Researcher: How can a nanobody cover a patch of aromatic and aliphatic side chains while also suiting the lysines and carboxylates around it? The patch belongs to dolichyl-diphosphooligosaccharide--protein glycosyltransferase subunit 2 from Flavobacteriaceae.

The target sequence is MNLLKFKDWKKKAENLFGENIEDWKFQCPSCKGVQTLKDFKEAKIKDPETKFYFSCIGRWVENKGCKWTLGGLLQIHKTEVINKDGESIPVFEFDNSTVEK

The starting nanobody, numbered sequentially along its chain, is QVQLQESGGGLVQAGGSLRLSCAASGSISSFDAVGWYRQAPGKQREFVAISTPLFDFYAGSVKGRFTISRDNAKNTVYLQMNSLEPEDTAVYYCNVRRDGVDYWGQGTQVTVSA

The predicted pose of the binder on its target:
């Protein structure tokens, strides 16, 4: 289990994808599908900002992803992020497969 | 069932500041998101700010001037509004989401005079 402060986690994402959060790529730990906040917005999913980093897009889009979401009884996530309130938030892993060296 | 009560609205001159408060029944740490929307006369309700457990997002028109925050111990959400402009005149609504359900306050009037 990786426990990261938000600023360190954010810097890691910015190094991989740039400063635009909409381009940050997250991988569902169940189906291995890759999703972004931009994908949620283009699919017109309600309140996409509360979902894209821990809930698979397949909960709202047919034939894409799966029905997985973090915070259930089965914990398969590898990273939790400490927010500004000191709470530990489980997150999907970043997908860096398209950012090869 | 969540009850929300906004306060802190009023009349302010352009360039001034206001801080809106939204008191929530129950623990705000359990909400999926908390946020602020506004509606000017004759216009649709528009997004202002939203705070999730990890991210705060703002409408482009208010970014850099408005700050959403929360005090979990007081179950209160705040909107600090600086450098107010007449175009910010609207009724401001507190919004929370829990278990996919939106809850709204009754709104507080903010009026910015030239």
């Amino acid at each position: 289990m990786n426990l990261l402060k938000f600023k360190d986690w954010k810097k890691k994402a910015e190094n991989l994808f740039g400063e635009n959060i909409e381009d940050w790529k997250f991988q569902c730990p169940s189906c291995k599908g890759v999703q972004t906040l931009k994908d949620f917005k283009e699919a017109k999913i309600k309140d996409p900002e509360t979902k894209f980093y821990f809930s698979c897009i397949g909960r709202w889009v047919e034939n894409k992803g799966c029905k997985w979401t973090l915070g259930g009884l089965l914990q398969i996530h590898k990273t939790e992020v400490i927010n500004k309130d000191g709470e530990s938030i489980p997150v999907f892993e970043f997908d860096n497969s398209t950012v090869e060296k | 069932q969540v009850q929300l009560q906004e306060s802190g609205g009023g009349l302010v001159q352009a360039g001034g500041s206001l801080r809106l408060s939204c008191a929530a029944s129950g623990s705000i740490s359990s909400f999926d998101a908390v946020g602020w929307y506004r509606q000017a006369p004759g216009k649709q309700r528009e997004f202002v700010a939203i705070s999730t457990p990890l991210f705060d997002f703002y409408a482009g028109s208010v970014k850099g001037r408005f700050t959403i925050s929360r005090d979990n111990a007081k179950n209160t959400v705040y909107l600090q509004m600086n450098s107010l402009e007449p175009e910010d005149t609207a009724v401001y609504y507190c919004n929370v989401r829990r278990d996919g359900v939106d809850y709204w306050g009754q709104g507080t009037q903010v009026t910015v005079s030239a």

Modeller: Every structure and outcome here comes from computational prediction, with nothing measured in a lab. Each round is compared with the template, the best design so far.

Researcher: What does F55Y do in the nanobody's CDR2?

Modeller: It is predicted to bind worse. F55 sits among the target's F6, W9, I21, W24, F52 and Y53, while the tyrosine variant has no reliable placement. Burying a hydroxyl in this hydrophobic pocket may be costly.

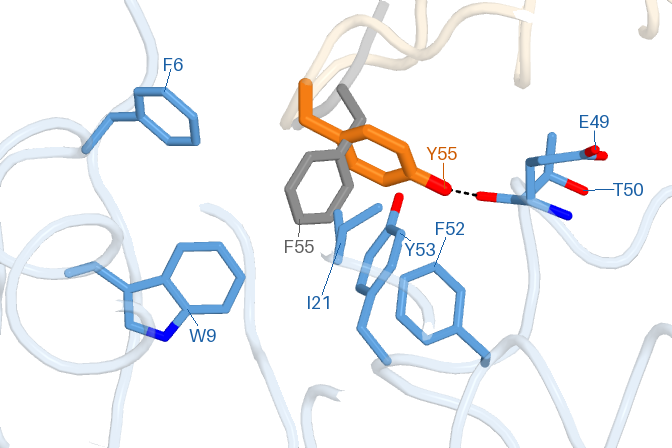
F55Y is shown with the old side chain in gray, the new in orange, and target residues including F6, W9 and F52 in blue. Only one of the repeated predictions is pictured each time, with dashes for its possible hydrogen bonds; the description keeps to bonds found in a majority of the models.

Researcher: And F55T?

Modeller: It ranks lower, with an uncertain pose. Threonine is short and polar, so it probably replaces little of the ring's packing.

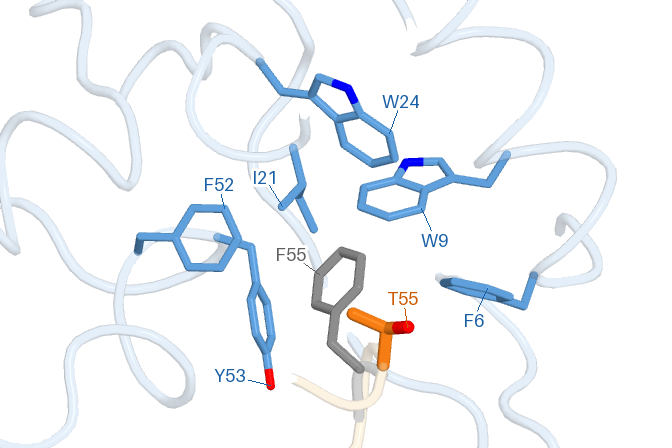
F55T is shown with target F6, W9, I21 and W24.

Researcher: What about F55M?

Modeller: The modelled interaction gets weaker, and no dependable pose emerges. Methionine is hydrophobic but flexible, which suggests that hydrophobicity alone is insufficient here.

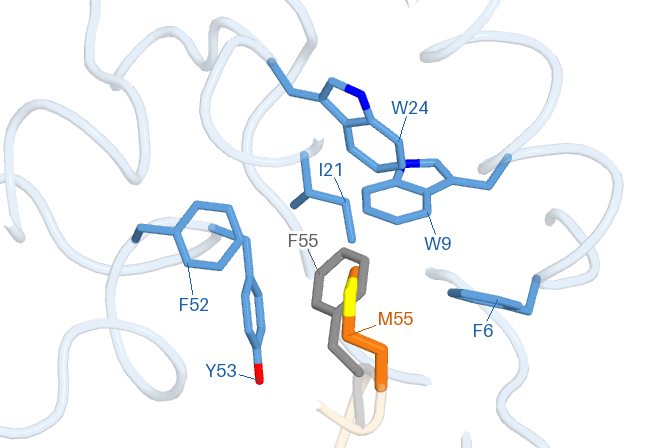
F55M is shown with target W9, W24, F52 and Y53.

Researcher: How does F57H fare, further along CDR2?

Modeller: It is predicted to be damaging. F57 rests against target I21, L37 and E49. The variant's placement is unclear, but a more polar ring plausibly suits the aliphatic neighbours less.

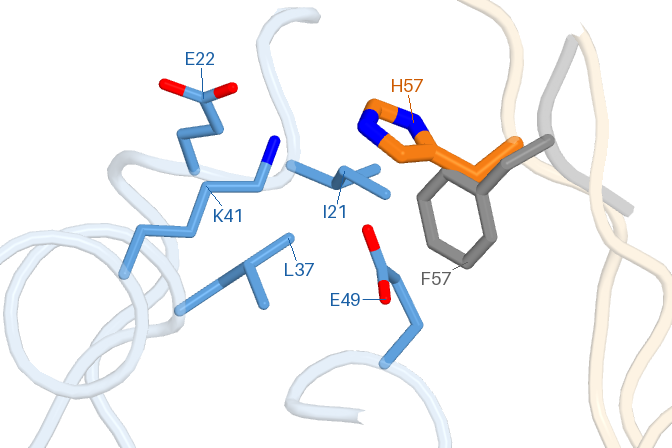
F57H is shown with target I21, L37 and E49.

Researcher: And T52H in the same loop?

Modeller: That is a poorer predicted binder. The nanobody's T52 lies against target E49 and T50. A ring may be too bulky there, though there is no trustworthy pose to check.

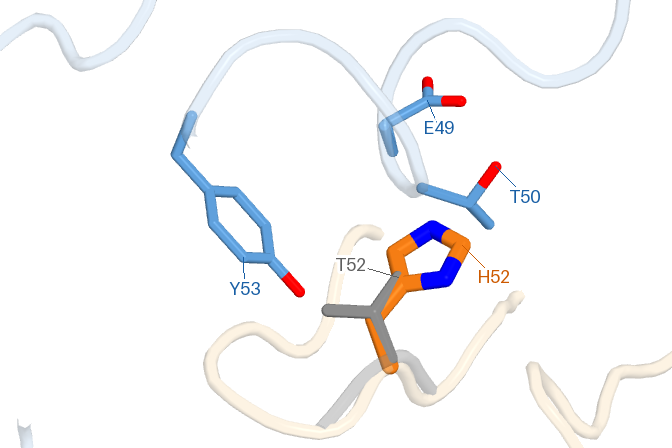
T52H is shown with target E49, T50 and Y53.

Researcher: What if T52Q comes with R97Y in CDR3?

Modeller: The pair ranks lower and cannot be placed with confidence. R97 forms a salt bridge with target D47, although it is also near the positive K46 and K51. Tyrosine removes that charge and glutamine lengthens position 52, so either could be responsible.

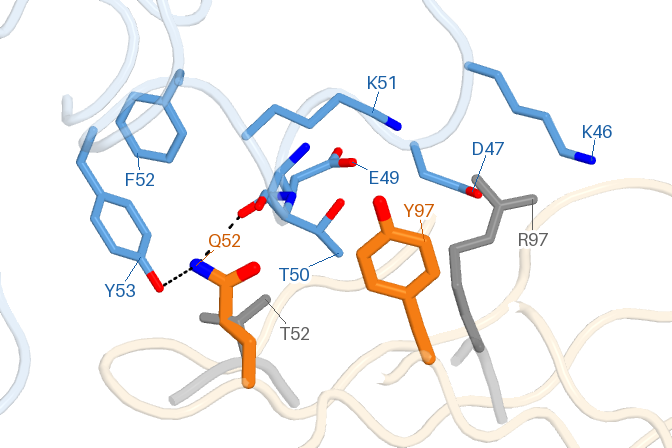
T52Q and R97Y are shown with target K46, D47, E49 and T50.

Researcher: How about P53H with L54Y?

Modeller: Together they are predicted to bind worse. P53 touches target I89 and hydrogen-bonds through its backbone to N83, while L54 nestles against target F6, W9, Y53, V81 and I89. The larger rings may crowd this area, but the pose is uncertain and their effects cannot be separated.

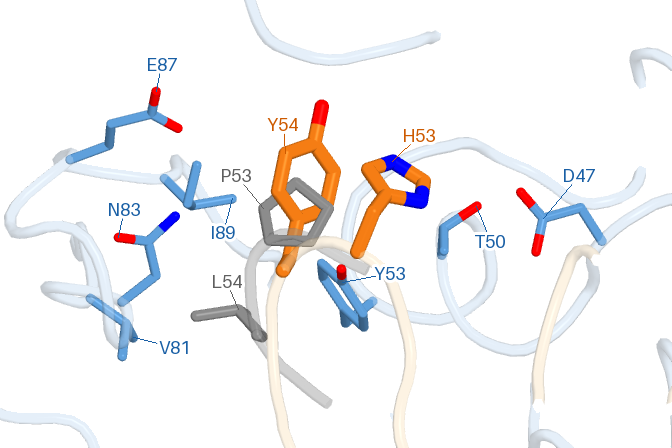
P53H and L54Y are shown with target Y53, V81, N83 and I89.

Researcher: What does D32N do in CDR1?

Modeller: It is predicted to be tolerated, with essentially no change. Either side chain only grazes target T50, so the charge seems unimportant. The starting design remains the template.

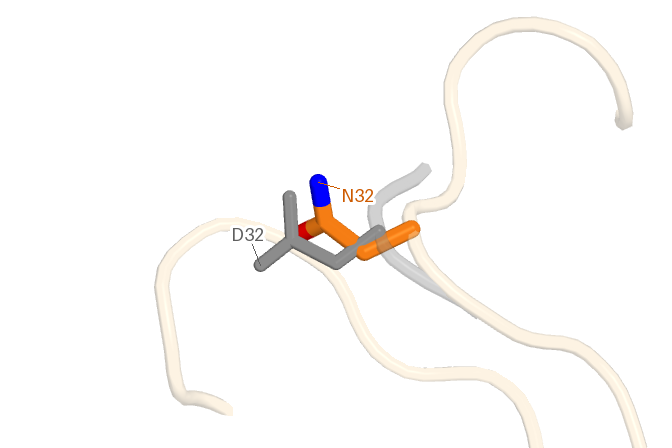
D32N is shown, with no target residue close enough to be drawn.

Researcher: And P53N with F55L?

Modeller: This pair is predicted to bind better and becomes the template. N53 keeps the backbone bond to target N83 and the contact with I89, and adds a hydrogen bond to target Y53. The nanobody's T52 now bonds to that tyrosine too. L55 touches the same pocket residues as the phenylalanine. The added polar bonds could explain the gain, but neither substitution is seen alone.

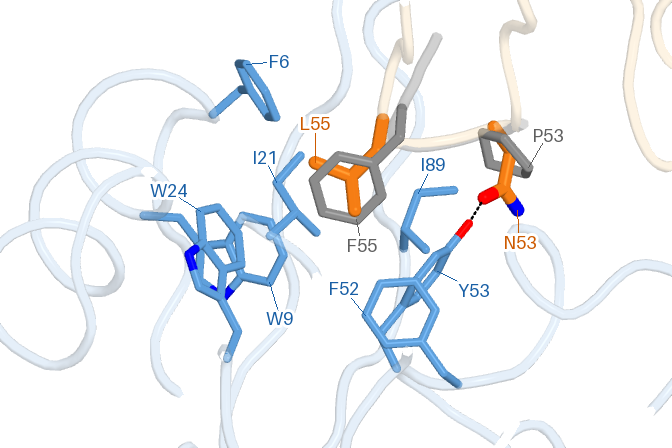
P53N and F55L are shown with target F6, W9, Y53 and I89.

Researcher: What happens with G100D in CDR3?

Modeller: The modelled interaction gets stronger, so D100 is carried forward. Glycine offers a backbone hydrogen bond to target K46. Aspartate instead lies against K46 and forms a salt bridge with K51, which apparently outweighs its closeness to the negative D47.

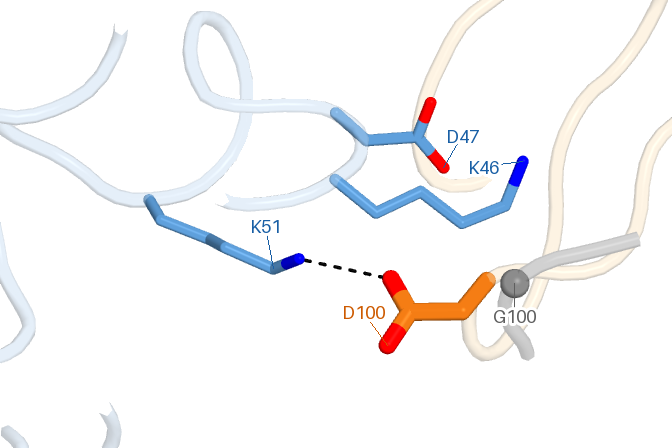
G100D is shown with target K46, D47 and K51.

Researcher: And L54Q in CDR2?

Modeller: It ranks far lower. Leucine's packing on target F6, W9, Y53 and V81 gives way to an unresolved binding mode. A polar amide probably gives up water here for little in return.

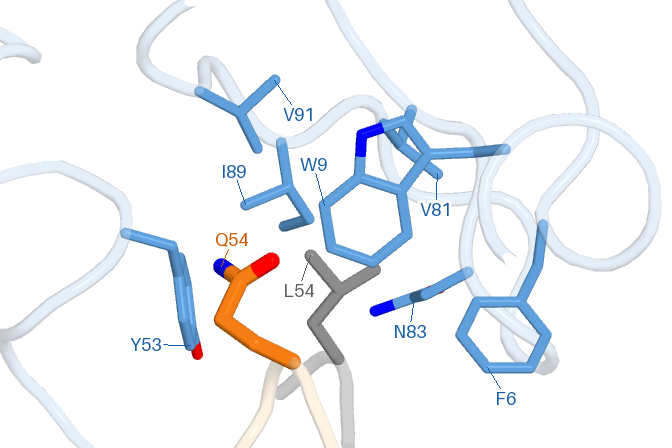
L54Q, laid onto the template's pose, is shown with target F6, W9, Y53 and V81.

Researcher: How does R97K compare?

Modeller: It is predicted to be advantageous and joins the template. By now R97 forms salt bridges with target D47 and E49, and lysine keeps only the D47 pairing. The nanobody's D100 trades packing on K46 for a backbone hydrogen bond to it, and L55 loses touch with target W24. These shifts do not clearly explain the gain.

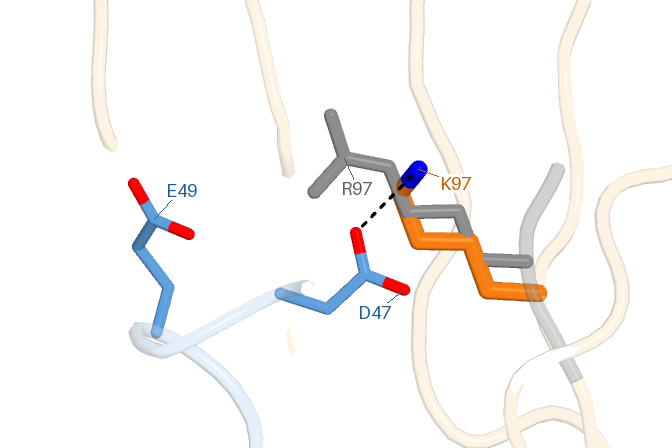
R97K is shown with target D47 and E49.

Researcher: What about L55Y on this template?

Modeller: It is a much poorer predicted binder. Tyrosine still touches target F6 and I21 but loses W9, F52 and Y53. The nanobody's T52 and N53 also lose their hydrogen bonds to target Y53, and N53 leaves I89. A large, polar-tipped ring seems to unsettle the loop, in keeping with F55Y.

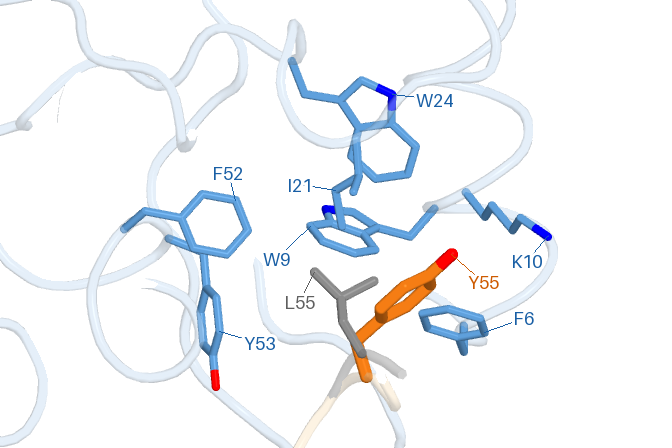
L55Y is shown with target F6, W9, I21, F52 and Y53.

Researcher: And D56L beside it?

Modeller: It ranks about the same, and the template keeps D56. The salt bridge with target K84 disappears and leucine merely brushes I21, suggesting that this bridge adds little.

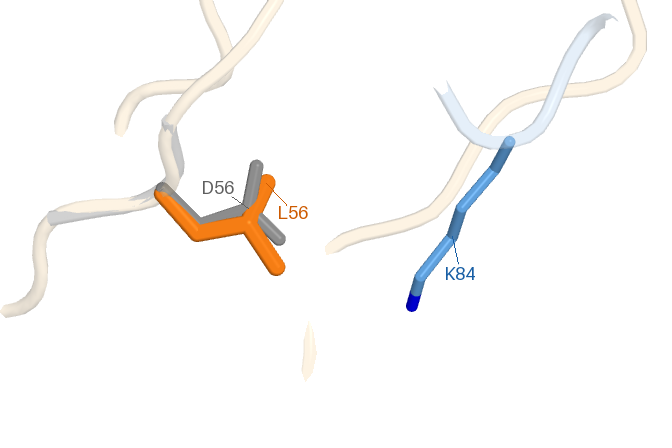
D56L is shown with target K84.

Researcher: What of L55V with D56W?

Modeller: The modelled interaction gets weaker. The shorter valine keeps target W9, I21 and F52 but loses F6 and Y53. Tryptophan reaches F6 while giving up the K84 bridge. An underfilled pocket is plausible, although the tryptophan could also be at fault.

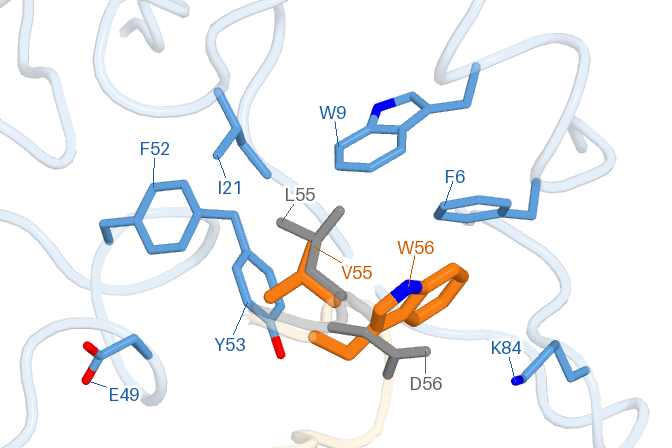
L55V and D56W are shown with target F6, W9, F52 and K84.

Researcher: And L54I?

Modeller: It is predicted to bind worse. Isoleucine keeps target F6, W9, Y53 and V81 but loses I89. As the two residues are isomers, the position of the branch seems to matter.

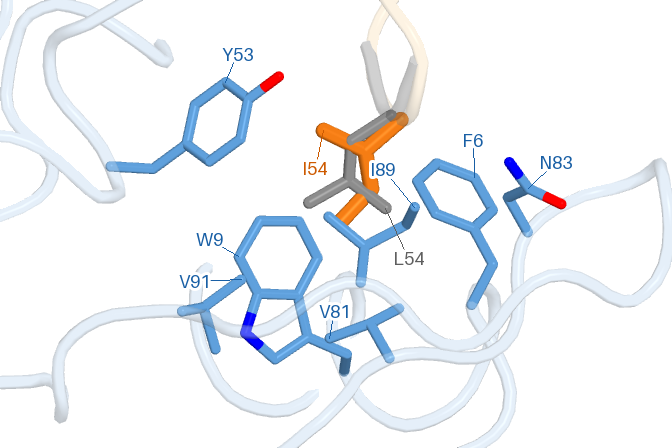
L54I is shown with target F6, W9, V81 and I89.

Researcher: Which design is best overall?

Modeller: The one carrying P53N, F55L, R97K and G100D. It ranks far higher than the start, and its predicted interface is confident.

Its sequence is QVQLQESGGGLVQAGGSLRLSCAASGSISSFDAVGWYRQAPGKQREFVAISTNLLDFYAGSVKGRFTISRDNAKNTVYLQMNSLEPEDTAVYYCNVKRDDVDYWGQGTQVTVSA

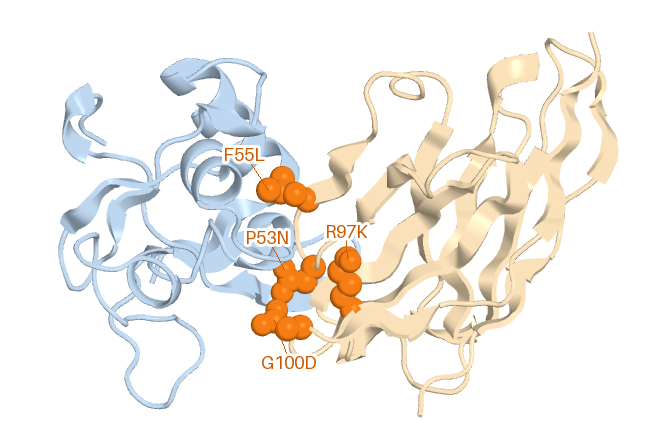
The final complex is shown with the target in pale blue, the nanobody in pale orange, and the side chains that differ from the start as orange spheres.

Researcher: So what does this target want from a binder?

Modeller: The predictions favor a hydrophobic CDR2 core, with leucine at 54, leucine at 55 alongside asparagine at 53, and phenylalanine at 57. These cover the surface around target F6, W9, I21 and F52, while the nanobody's T52 and N53 hydrogen-bond to target Y53. In CDR3, they favor lysine at 97 facing target D47 and aspartate at 100 facing K51, with the unchanged D102 paired to K46. Positions 32 and 56 look more permissive.

The predictions argue against polar side chains at 54, 55 and 57, and against longer or bulkier ones at 52. Even hydrophobic replacements need a suitable shape, since isoleucine at 54 and methionine at 55 both rank lower than the residues they replace.